The target is the retrovirus-related Pol polyprotein from transposon TNT 1-94 of Triticinae, possibly a single domain of it.

Target sequence: MALRSKLDDIKKLDSSAITYFNKIKVLADTLTSIGRPLSDEEFASYVIKGLDAEYDNLAEAVHNAKPPLPPHELFSRLLFTEQRIEA

Starting antibody Fv, with each chain numbered sequentially: VH: QVQLVQSGAEVKKPGASVKVSCRASGYTLTYAVFSWVRQAPGQGLEWMGWIIDFLDDTDYSQKLQGRVTMTTDTSTNTVYMELRTLQSDDTAVYYCARQEIPIFSDDSDDGMDVWGQGTTVTVSS VL: DVVMTQSPLSLPVTLGQPASISCRSSQSLLNDNGDSYLNWFQQGPGQSPRRLIYKVSNRDSGVPDRFSGSGSGTDFTLKISRVEAEDVGVYYCMQTSQGQFTFGGGTKVEIK

Modelled complex:
């Protein structure tokens, strides 16, 4: 599906956590609108996939979370991790 | 308030084409799914396809594949549907319908389904 | 394509009495996350359709609480707890869970 391919291509790089998360959320919400919503696990996977190695500890925590983190909790952790990296 | 205003009624001969417009007001095209739905006299609703402008993506019903094209013009906030090679059984009211993608809100409660007033297309020899 | 079958095709009802409309899909509408994208529409005489229910059971804004949706998998129901004069029209189910969007054939609700 073209939307999932676009999701695979999104990278954070030097963008803010807010900008990066919202790009992924736009595509996830589009999938919902056409009846193909992402599970929380799938959504989290796309968010983690576009992060560089500075986020590996976050990626491990997200991967191991049971149950999978909902999007709002994932965003909070991404934002907190970004702030600590920039310090 | 979001409104969808469609172009006026059309009378066509078999073999011609029709292009129906659907102008959105009170809202931009960007984060929405626009569907076209038609209804022949005395019949039910038939989905024709959707267009998602910001993805440059479309999906057309298998019955109409090859005869229908949907496009947008973002400068005029307008969605178009063109149906080619018209036959008498294409006589119908054609509706555009919008489905908002709730980008920045809880997706459990913010969907809105807005329909145009319909455009009657009559195909007769 | 997923075929949506509604019953009954015509439903005469007495004012103030309940009404129930069935919609069946030719395959399950469950998505990977356990949701079913089954919508209900109402079309009054000479009017454009309007959405009543989305995702099986969620009422749109401004829809009276006498309308309720239920079901799962392949079997779905729209109920009107007490029919009022303005409820006259044709009701359609529509799925967006699987492949291309498809409508049911419609159920005409009349006062009699």
């Amino acid at each position: 599906m073209a939307l999932r391919s676009k999701l695979d291509d999104i990278k954070k790089l030097d963008s803010s956590a807010i900008t990066y998360f919202n790009k992924i959320k736009v595509l996830a919400d589009t999938l919902t609108s056409i009846g193909r919503p992402l599970s929380d696990e799938e959504f989290a996977s796309y968010v983690i996939k576009g992060l560089d190695a500075e986020y590996d500890n976050l990626a491990e925590a997200v991967h191991n979370a049971k149950p999978p983190l909902p999007p709002h909790e994932l965003f909070s952790r991404l934002l907190f991790t970004e702030q600590r990296i920039e310090a | 308030q979001v409104q969808l205003v469609q172009s006026g009624a059309e009378v066509k001969k078999p073999g011609a084409s029709v292009k129906v417009s659907c102008r959105a007001s009170g809202y931009t095209l960007t984060y929405a799914v626009f569907s076209w739905v038609r209804q022949a006299p005395g019949q039910g609703l038939e989905w024709m396809g959707w267009i998602i402008d910001f993805l440059d993506d479309t999906d057309y019903s298998q019955k109409l594949q090859g005869r229908v094209t949907m496009t947008t013009d973002t400068s005029t906030n307008t969605v178009y549907m063109e149906l080619r090679t018209l036959q008498s059984d294409d006589t119908a009211v054609y509706y555009c319908a919008r489905q908002e993608i709730p980008i920045f809100s809880d997706d459990s409660d913010d969907g809105m389904d807005v329909w145009g007033q319909g455009t009657t297309v009559t195909v007769s020899s | 394509d997923v075929v949506m079958t509604q019953s009954p095709l015509s439903l005469p009802v007495t004012l103030g009495q309940p009404a129930s409309i069935s919609c069946r899909s030719s395959q399950s509408l469950l998505n990977d996350n356990g949701d079913s994208y089954l919508n209900w529409f109402q079309q009054g005489p000479g009017q454009s359709p309007r959405r009543l229910i989305y995702k099986v059971s969620n009422r749109d804004s401004g829809v009276p609480d006498r309308f309720s949706g239920s079901g799962s998998g392949t079997d779905f129901t729209l109920k009107i707890s007490r029919v009022e004069a303005e409820d006259v029209g044709v009701y359609y189910c529509m799925q967006t869970s699987q492949g291309q969007f498809t409508f049911g054939g419609g159920t005409k609700v009349e006062i009699k």

All structures and binding changes described here come from a computational model's assessment of predicted interfaces, and none is measured.

## Round 1: light 31 and 33

Light Asn31 to Tyr and light Asn33 to Phe together come out behind in the prediction. In the parent sequence, the best design so far, both CDR-L1 asparagines graze target Pro37, and Asn33 also brushes target Leu38 and Ser39. The variant cannot be placed reliably, so its contacts are unknown. Two aromatic rings may be too bulky beside this target loop.

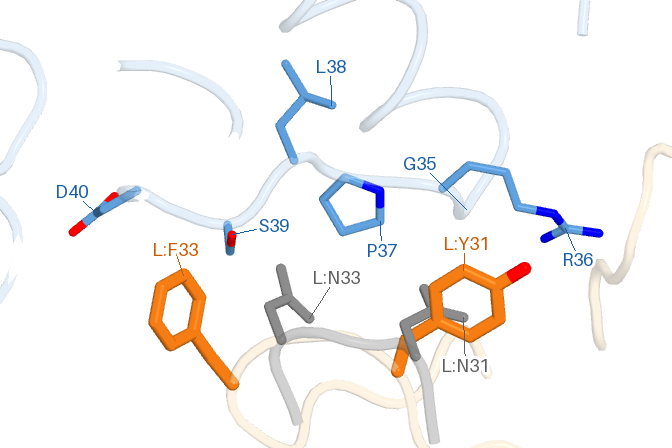
Light Asn31 to Tyr and Asn33 to Phe, overlaid on the parent pose near target Pro37, Leu38 and Ser39, with old side chains gray, new ones orange and target residues blue. Throughout, dashed lines are the polar contacts of just the one model drawn; the text follows the consensus of the predictions, so the two can differ.

## Round 2: light 96 and 99

Changing light Thr96 to Asp and light Gly99 to His is expected to hurt binding. In the parent's CDR-L3, Thr96 sits at the edge of target Ile34 and Gly35, and Gly99 lightly meets target Arg36. No dependable pose emerges for the variant. A negative charge near backbone carbonyls could be unfavorable, as could a ring where glycine leaves room.

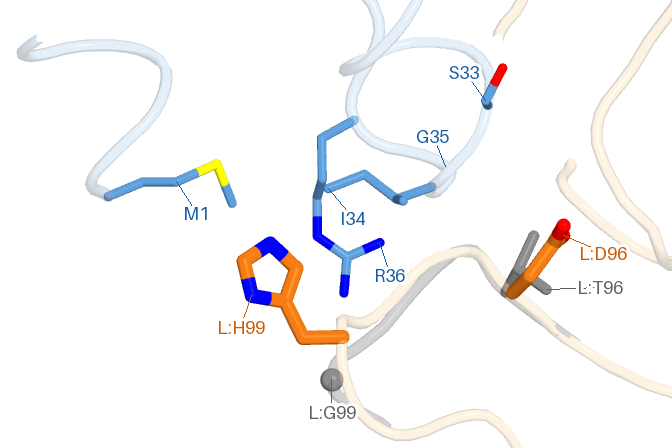
Light Thr96 to Asp and Gly99 to His, overlaid on the parent pose beside target Ile34, Gly35 and Arg36.

## Round 3: light 31 and 99

The pairing of light Asn31 to His with light Gly99 to Trp is predicted to destabilize the complex. The original residues make only glancing contact with target Pro37 and Arg36, respectively, and the variant's placement is uncertain. Rings again replace small residues facing this loop, which suggests that light contact need not mean spare room.

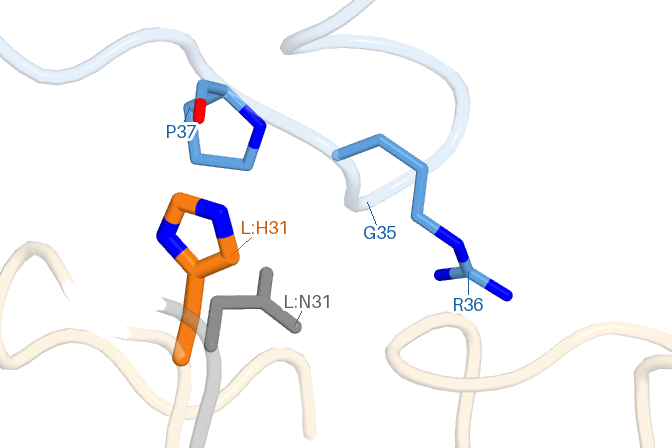
Light Asn31 to His, overlaid on the parent pose near target Gly35, Arg36 and Pro37.

## Round 4: heavy 52 and light 37

With heavy Ile52 to Tyr and light Tyr37 to His, the design falls behind in the prediction. Ile52, in CDR-H2, just reaches target Thr30 and Ile34, while Tyr37, in CDR-L1, rests against target Thr32, Gly35 and Pro37. Without a trustworthy pose, the cause is open: tyrosine might crowd the target helix, or the smaller histidine might cover less of the adjoining loop.

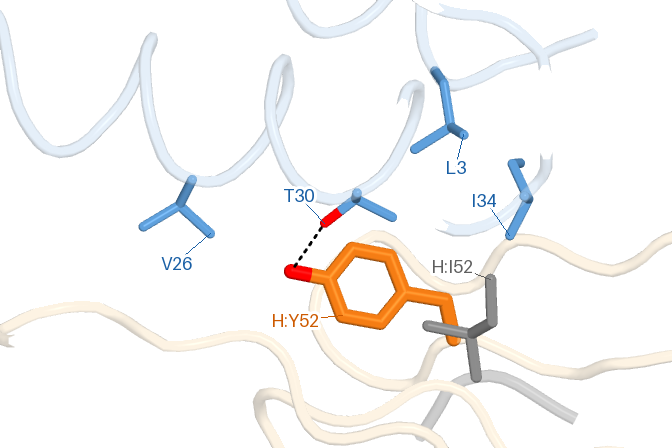
Heavy Ile52 to Tyr, shown with target Leu3, Val26, Thr30 and Ile34.

## Round 5: heavy 57 and light 96

Heavy Asp57 to Glu and light Thr96 to Ser come out ahead in the prediction. Asp57, in CDR-H2, only skims target Ala2, whereas Glu57 lies against target Lys6 and forms a salt bridge with it. The extra methylene plausibly brings the carboxylate within reach. Ser96 keeps threonine's faint contact with target Ile34 and Gly35. The salt bridge is the likelier explanation, though neither substitution is tested alone. Both enter the parent sequence.

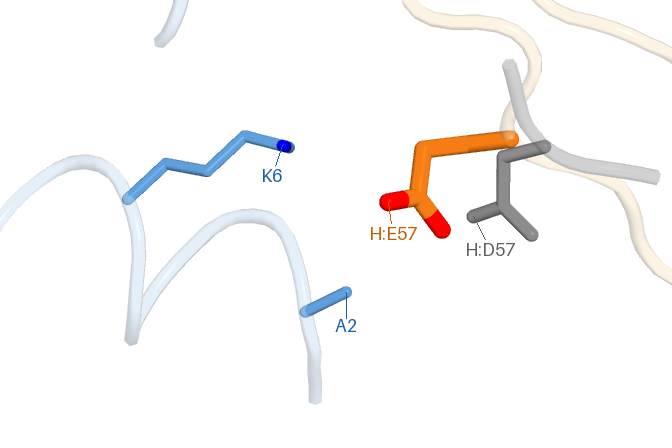
Heavy Asp57 to Glu, shown with target Ala2 and Lys6.

## Round 6: heavy 52 and 55

Heavy Ile52 to Met, combined with heavy Leu55 to Ile, is predicted to destabilize the complex severely. In the parent, Ile52 leans on target Thr30, and Leu55 nestles among target Leu3, Lys6 and Leu27. The variant has no reliable pose. Both substitutions preserve hydrophobicity but alter branching, so side-chain shape may matter here.

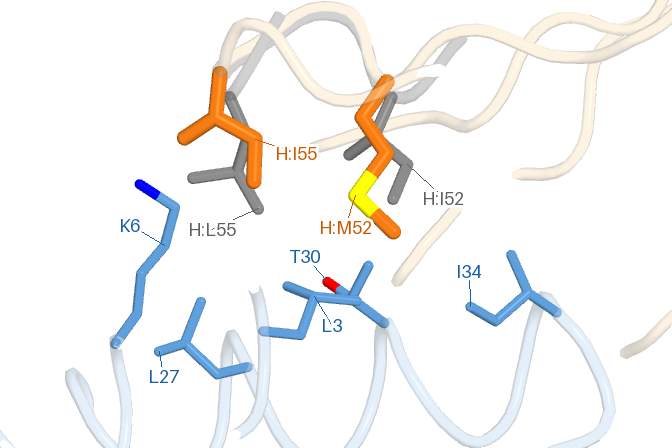
Heavy Leu55 to Ile and Ile52 to Met, overlaid on the parent pose with target Leu3, Lys6, Leu27 and Thr30.

## Round 7: heavy 55 and 110, light 31 and 96

The substitutions are heavy Leu55 to Tyr, heavy Asp110 to Tyr, light Asn31 to Gln and light Ser96 to Lys. Together they come out far ahead in the prediction, and all join the parent sequence.

Tyr55 keeps leucine's contacts with target Leu3, Lys6 and Leu27 and adds target Thr30. Its side chain hydrogen-bonds to the backbone of Leu27, and its own backbone bonds to Lys6. Heavy 110 has no lasting target contact before or after.

On the light chain, Gln31 still lies against target Pro37 and gains a hydrogen bond to the backbone of target Gly35. Lys96 replaces serine's faint contacts with a bond to the backbone of target Ser33. Light Gln98 also gains a backbone-to-backbone bond with Gly35, while heavy Phe54 loses contact with target Val26 and light Tyr37 with Gly35.

The end of a helix exposes backbone carbonyls, and longer donors such as lysine and glutamine may suit this one by reaching them. No single substitution can take the credit.

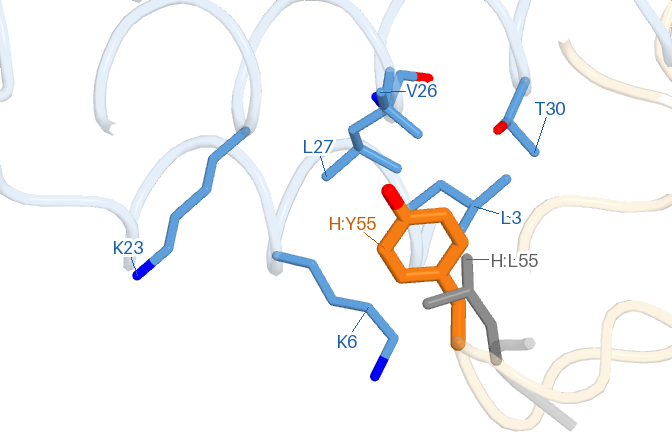
Heavy Leu55 to Tyr, shown with target Leu3, Lys6, Leu27 and Thr30.

## Round 8: heavy 108 and light 96

Introducing heavy Ser108 to Tyr and light Lys96 to Thr is expected to hurt. Ser108, in CDR-H3, grazes target Asp29 and Thr32, but tyrosine finds no stable contact. Thr96 loses the bond to target Ser33 and only brushes target Ile34, Gly35 and Arg36. The backbone bond between light Gln98 and Gly35 also disappears. This fits a role for lysine's reach, although Tyr108 may share the blame.

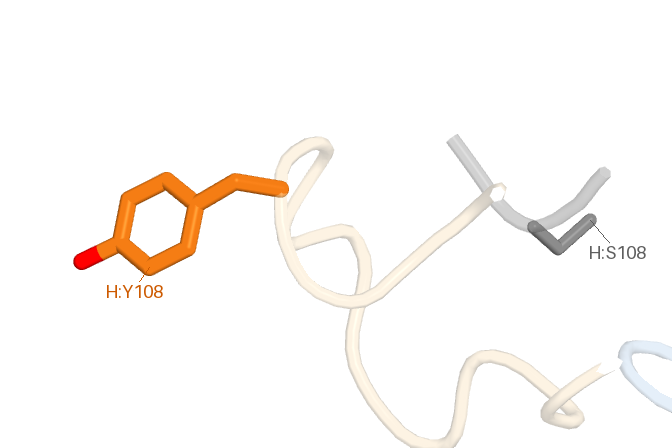
Heavy Ser108 to Tyr, with the parent overlaid on the new pose and no target residue close enough to draw.

## Round 9: light 37 and 99

Light Tyr37 to Lys with light Gly99 to Ser lands far behind in the prediction. In the parent, Tyr37 covers target Thr32 and Pro37, and Gly99 shares a backbone-to-backbone hydrogen bond with target Ile34. The variant cannot be positioned with confidence. Lysine lacks the flat face that suits proline, and even serine might disturb a backbone arrangement that glycine allows.

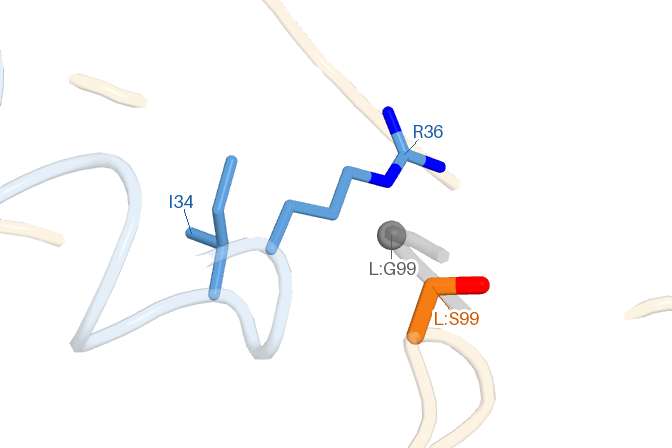
Light Gly99 to Ser, shown with target Ile34 and Arg36.

## Round 10: heavy 50 and light 37

Predicted binding weakens with heavy Trp50 to Leu and light Tyr37 to Ser. Leu50, in CDR-H2, still meets target Ile34 as tryptophan does, but Ser37 gives up tyrosine's contacts with target Thr32 and Pro37. That lost surface is the more visible explanation, though the smaller leucine could also contribute.

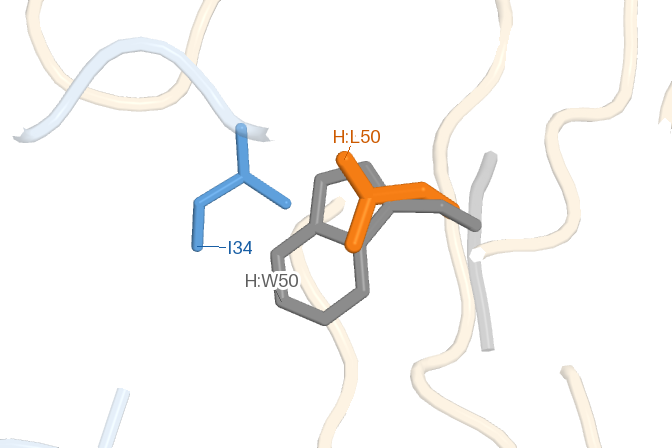
Heavy Trp50 to Leu, shown with target Ile34.

## Round 11: heavy 52 and 103, light 97 and 98

This round combines heavy Ile52 to Met, heavy Ile103 to Phe, light Ser97 to Pro and light Gln98 to Val, and is expected to hurt badly. In the parent, Ile52 contacts target Thr30 and Ile103 contacts target Val26. Ser97 skims target Gly35, while Gln98 uses its backbone to hydrogen-bond with Gly35 and target Arg36. No reliable pose is available. Proline and valine might distort the CDR-L3 backbone, but Met52 also appears in the large predicted loss of round 6.

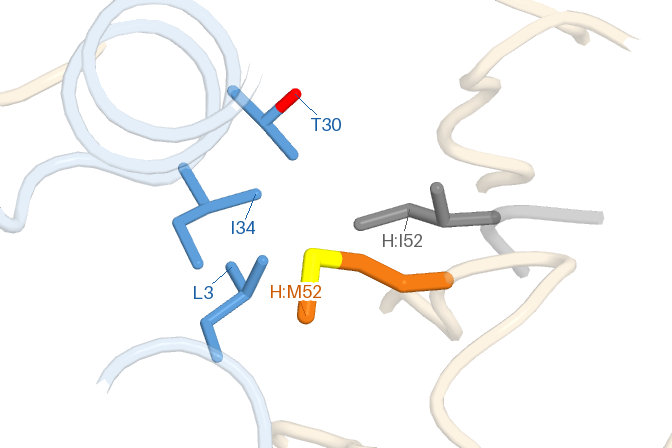
Heavy Ile52 to Met, shown with target Leu3, Thr30 and Ile34.

## Round 12: heavy 55 and 108

Heavy Tyr55 to Leu and heavy Ser108 to Pro leave the prediction essentially level, and the parent sequence stays. Leu55 retains target Leu3, Lys6 and Leu27 but loses target Thr30 and tyrosine's hydrogen bonds. Pro108 settles against target Asp29 and Thr32, which serine only grazes. Heavy Phe54 regains target Val26, and heavy Glu57 picks up target Ala2. These gains may offset the losses, or Tyr55 may account for little of the improvement in round 7.

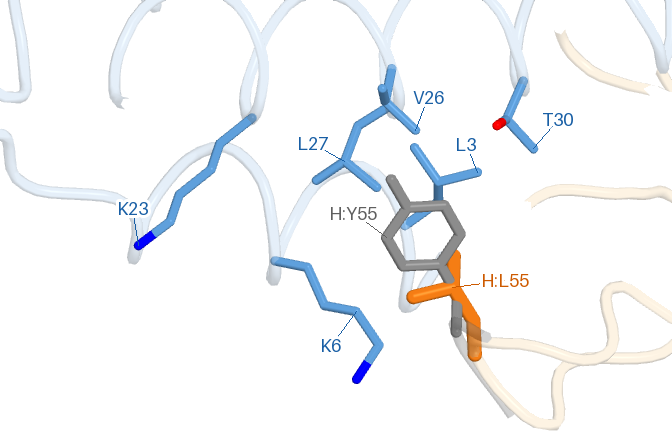
Heavy Tyr55 to Leu, shown with target Leu3, Lys6, Leu27 and Thr30.

## Round 13: heavy 31 and 101

Substituting heavy Tyr31 to Met and heavy Ile101 to Asn is predicted to destabilize the complex greatly. Met31, in CDR-H1, keeps tyrosine's contact with target Val26. Asn101, in CDR-H3, trades isoleucine's packing against target Asp29 for a hydrogen bond to target Thr30. That bond may not repay the loss of nonpolar surface, though the contacts alone do not explain so large a drop.

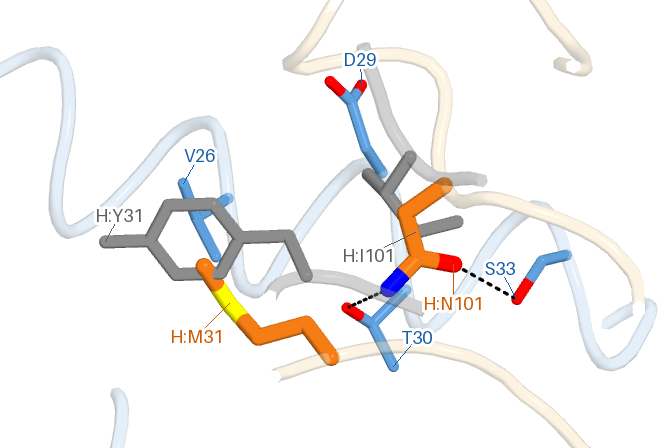
Heavy Ile101 to Asn and Tyr31 to Met, shown with target Val26, Asp29 and Thr30.

## Round 14: heavy 33 and 101, light 37 and 98

Heavy Val33 to Thr, heavy Ile101 to Asn, light Tyr37 to Ile and light Gln98 to Tyr together come out far behind in the prediction. In the parent, Val33 lightly meets target Thr30, Ser33 and Ile34, and Ile101 rests against target Asp29. Tyr37 and Gln98 engage the helix end and loop from target Thr32 to Pro37. The variant's pose is unresolved. Added polarity against the helix and the loss of the Tyr37 ring are both plausible causes, echoing rounds 13 and 10.

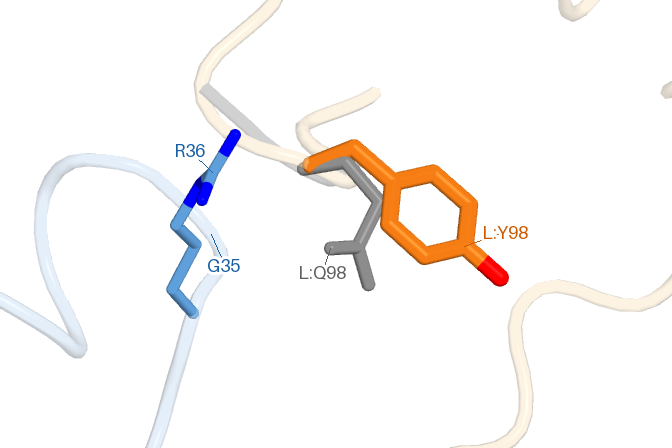
Light Gln98 to Tyr, overlaid on the parent pose beside target Gly35 and Arg36.

## Round 15: heavy 53 and light 32

Heavy Asp53 to Glu together with light Asp32 to Ser is expected to help. Neither aspartate contacts the target consistently, nor does Glu53. Ser32, in CDR-L1, now brushes target Pro37, Leu38, Ser39 and Glu42, and heavy Gln99 regains a hydrogen bond to the backbone of target Ser33 seen in the starting design. Removing a negative charge near Glu42 may let the loop approach, though the two substitutions are not separated. Both are carried forward.

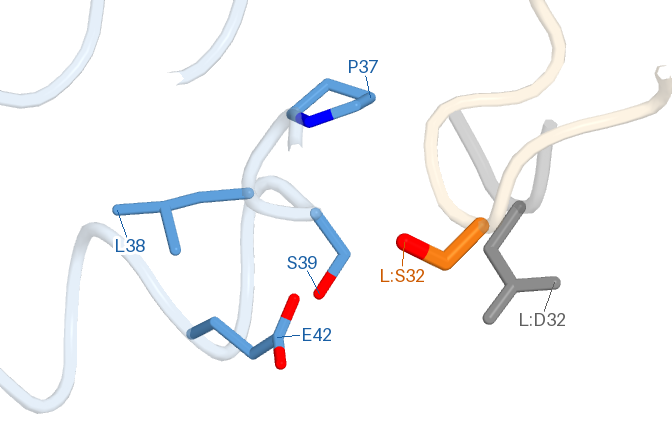
Light Asp32 to Ser, shown with target Pro37, Leu38, Ser39 and Glu42.

## The resulting design

The round 15 design is the best overall: VH: QVQLVQSGAEVKKPGASVKVSCRASGYTLTYAVFSWVRQAPGQGLEWMGWIIEFYDETDYSQKLQGRVTMTTDTSTNTVYMELRTLQSDDTAVYYCARQEIPIFSDDSDYGMDVWGQGTTVTVSS VL: DVVMTQSPLSLPVTLGQPASISCRSSQSLLQSNGDSYLNWFQQGPGQSPRRLIYKVSNRDSGVPDRFSGSGSGTDFTLKISRVEAEDVGVYYCMQKSQGQFTFGGGTKVEIK

It carries heavy Glu53, Tyr55, Glu57 and Tyr110, and light Gln31, Ser32 and Lys96. It comes out far ahead of the start in the prediction, with moderate confidence in the modelled interface.

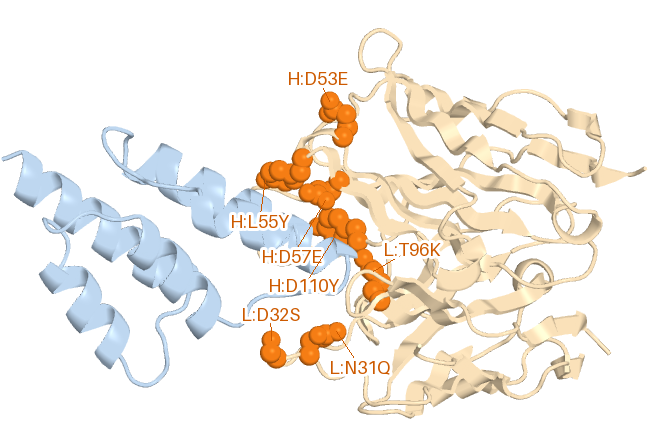
The whole final complex, with the target pale blue, the binder pale orange and side chains that differ from the start as orange spheres.

## What the predictions favor against this target

Along the target helix from Val26 to Ile34, the predictions favor nonpolar and aromatic side chains. Heavy Tyr31 and Ile103 meet Val26, heavy Ile52 and Ile101 cover Thr30, and heavy Val33, heavy Trp50 and light Phe101 surround Ile34. The patch of target Leu3, Lys6 and Leu27 accepts tyrosine or leucine at heavy 55, with glutamate at heavy 57 to pair with Lys6.

At the helix end and following loop, they favor hydrogen bonds to the target backbone: heavy Gln99 and light Lys96 to Ser33, and the backbones of light Gly99 and Gln98 to Ile34 and Gly35. Target Pro37 is best served by light Tyr37 and the amides of light Gln31 and Asn33, with a small neutral residue nearby at light 32.

The predictions argue against rings at light 31, asparagine at heavy 101, and replacing heavy Ile52, light Tyr37 or light Gly99. Because substitutions are always tested in combination, these preferences are inferences, best supported where the same pattern recurs across rounds.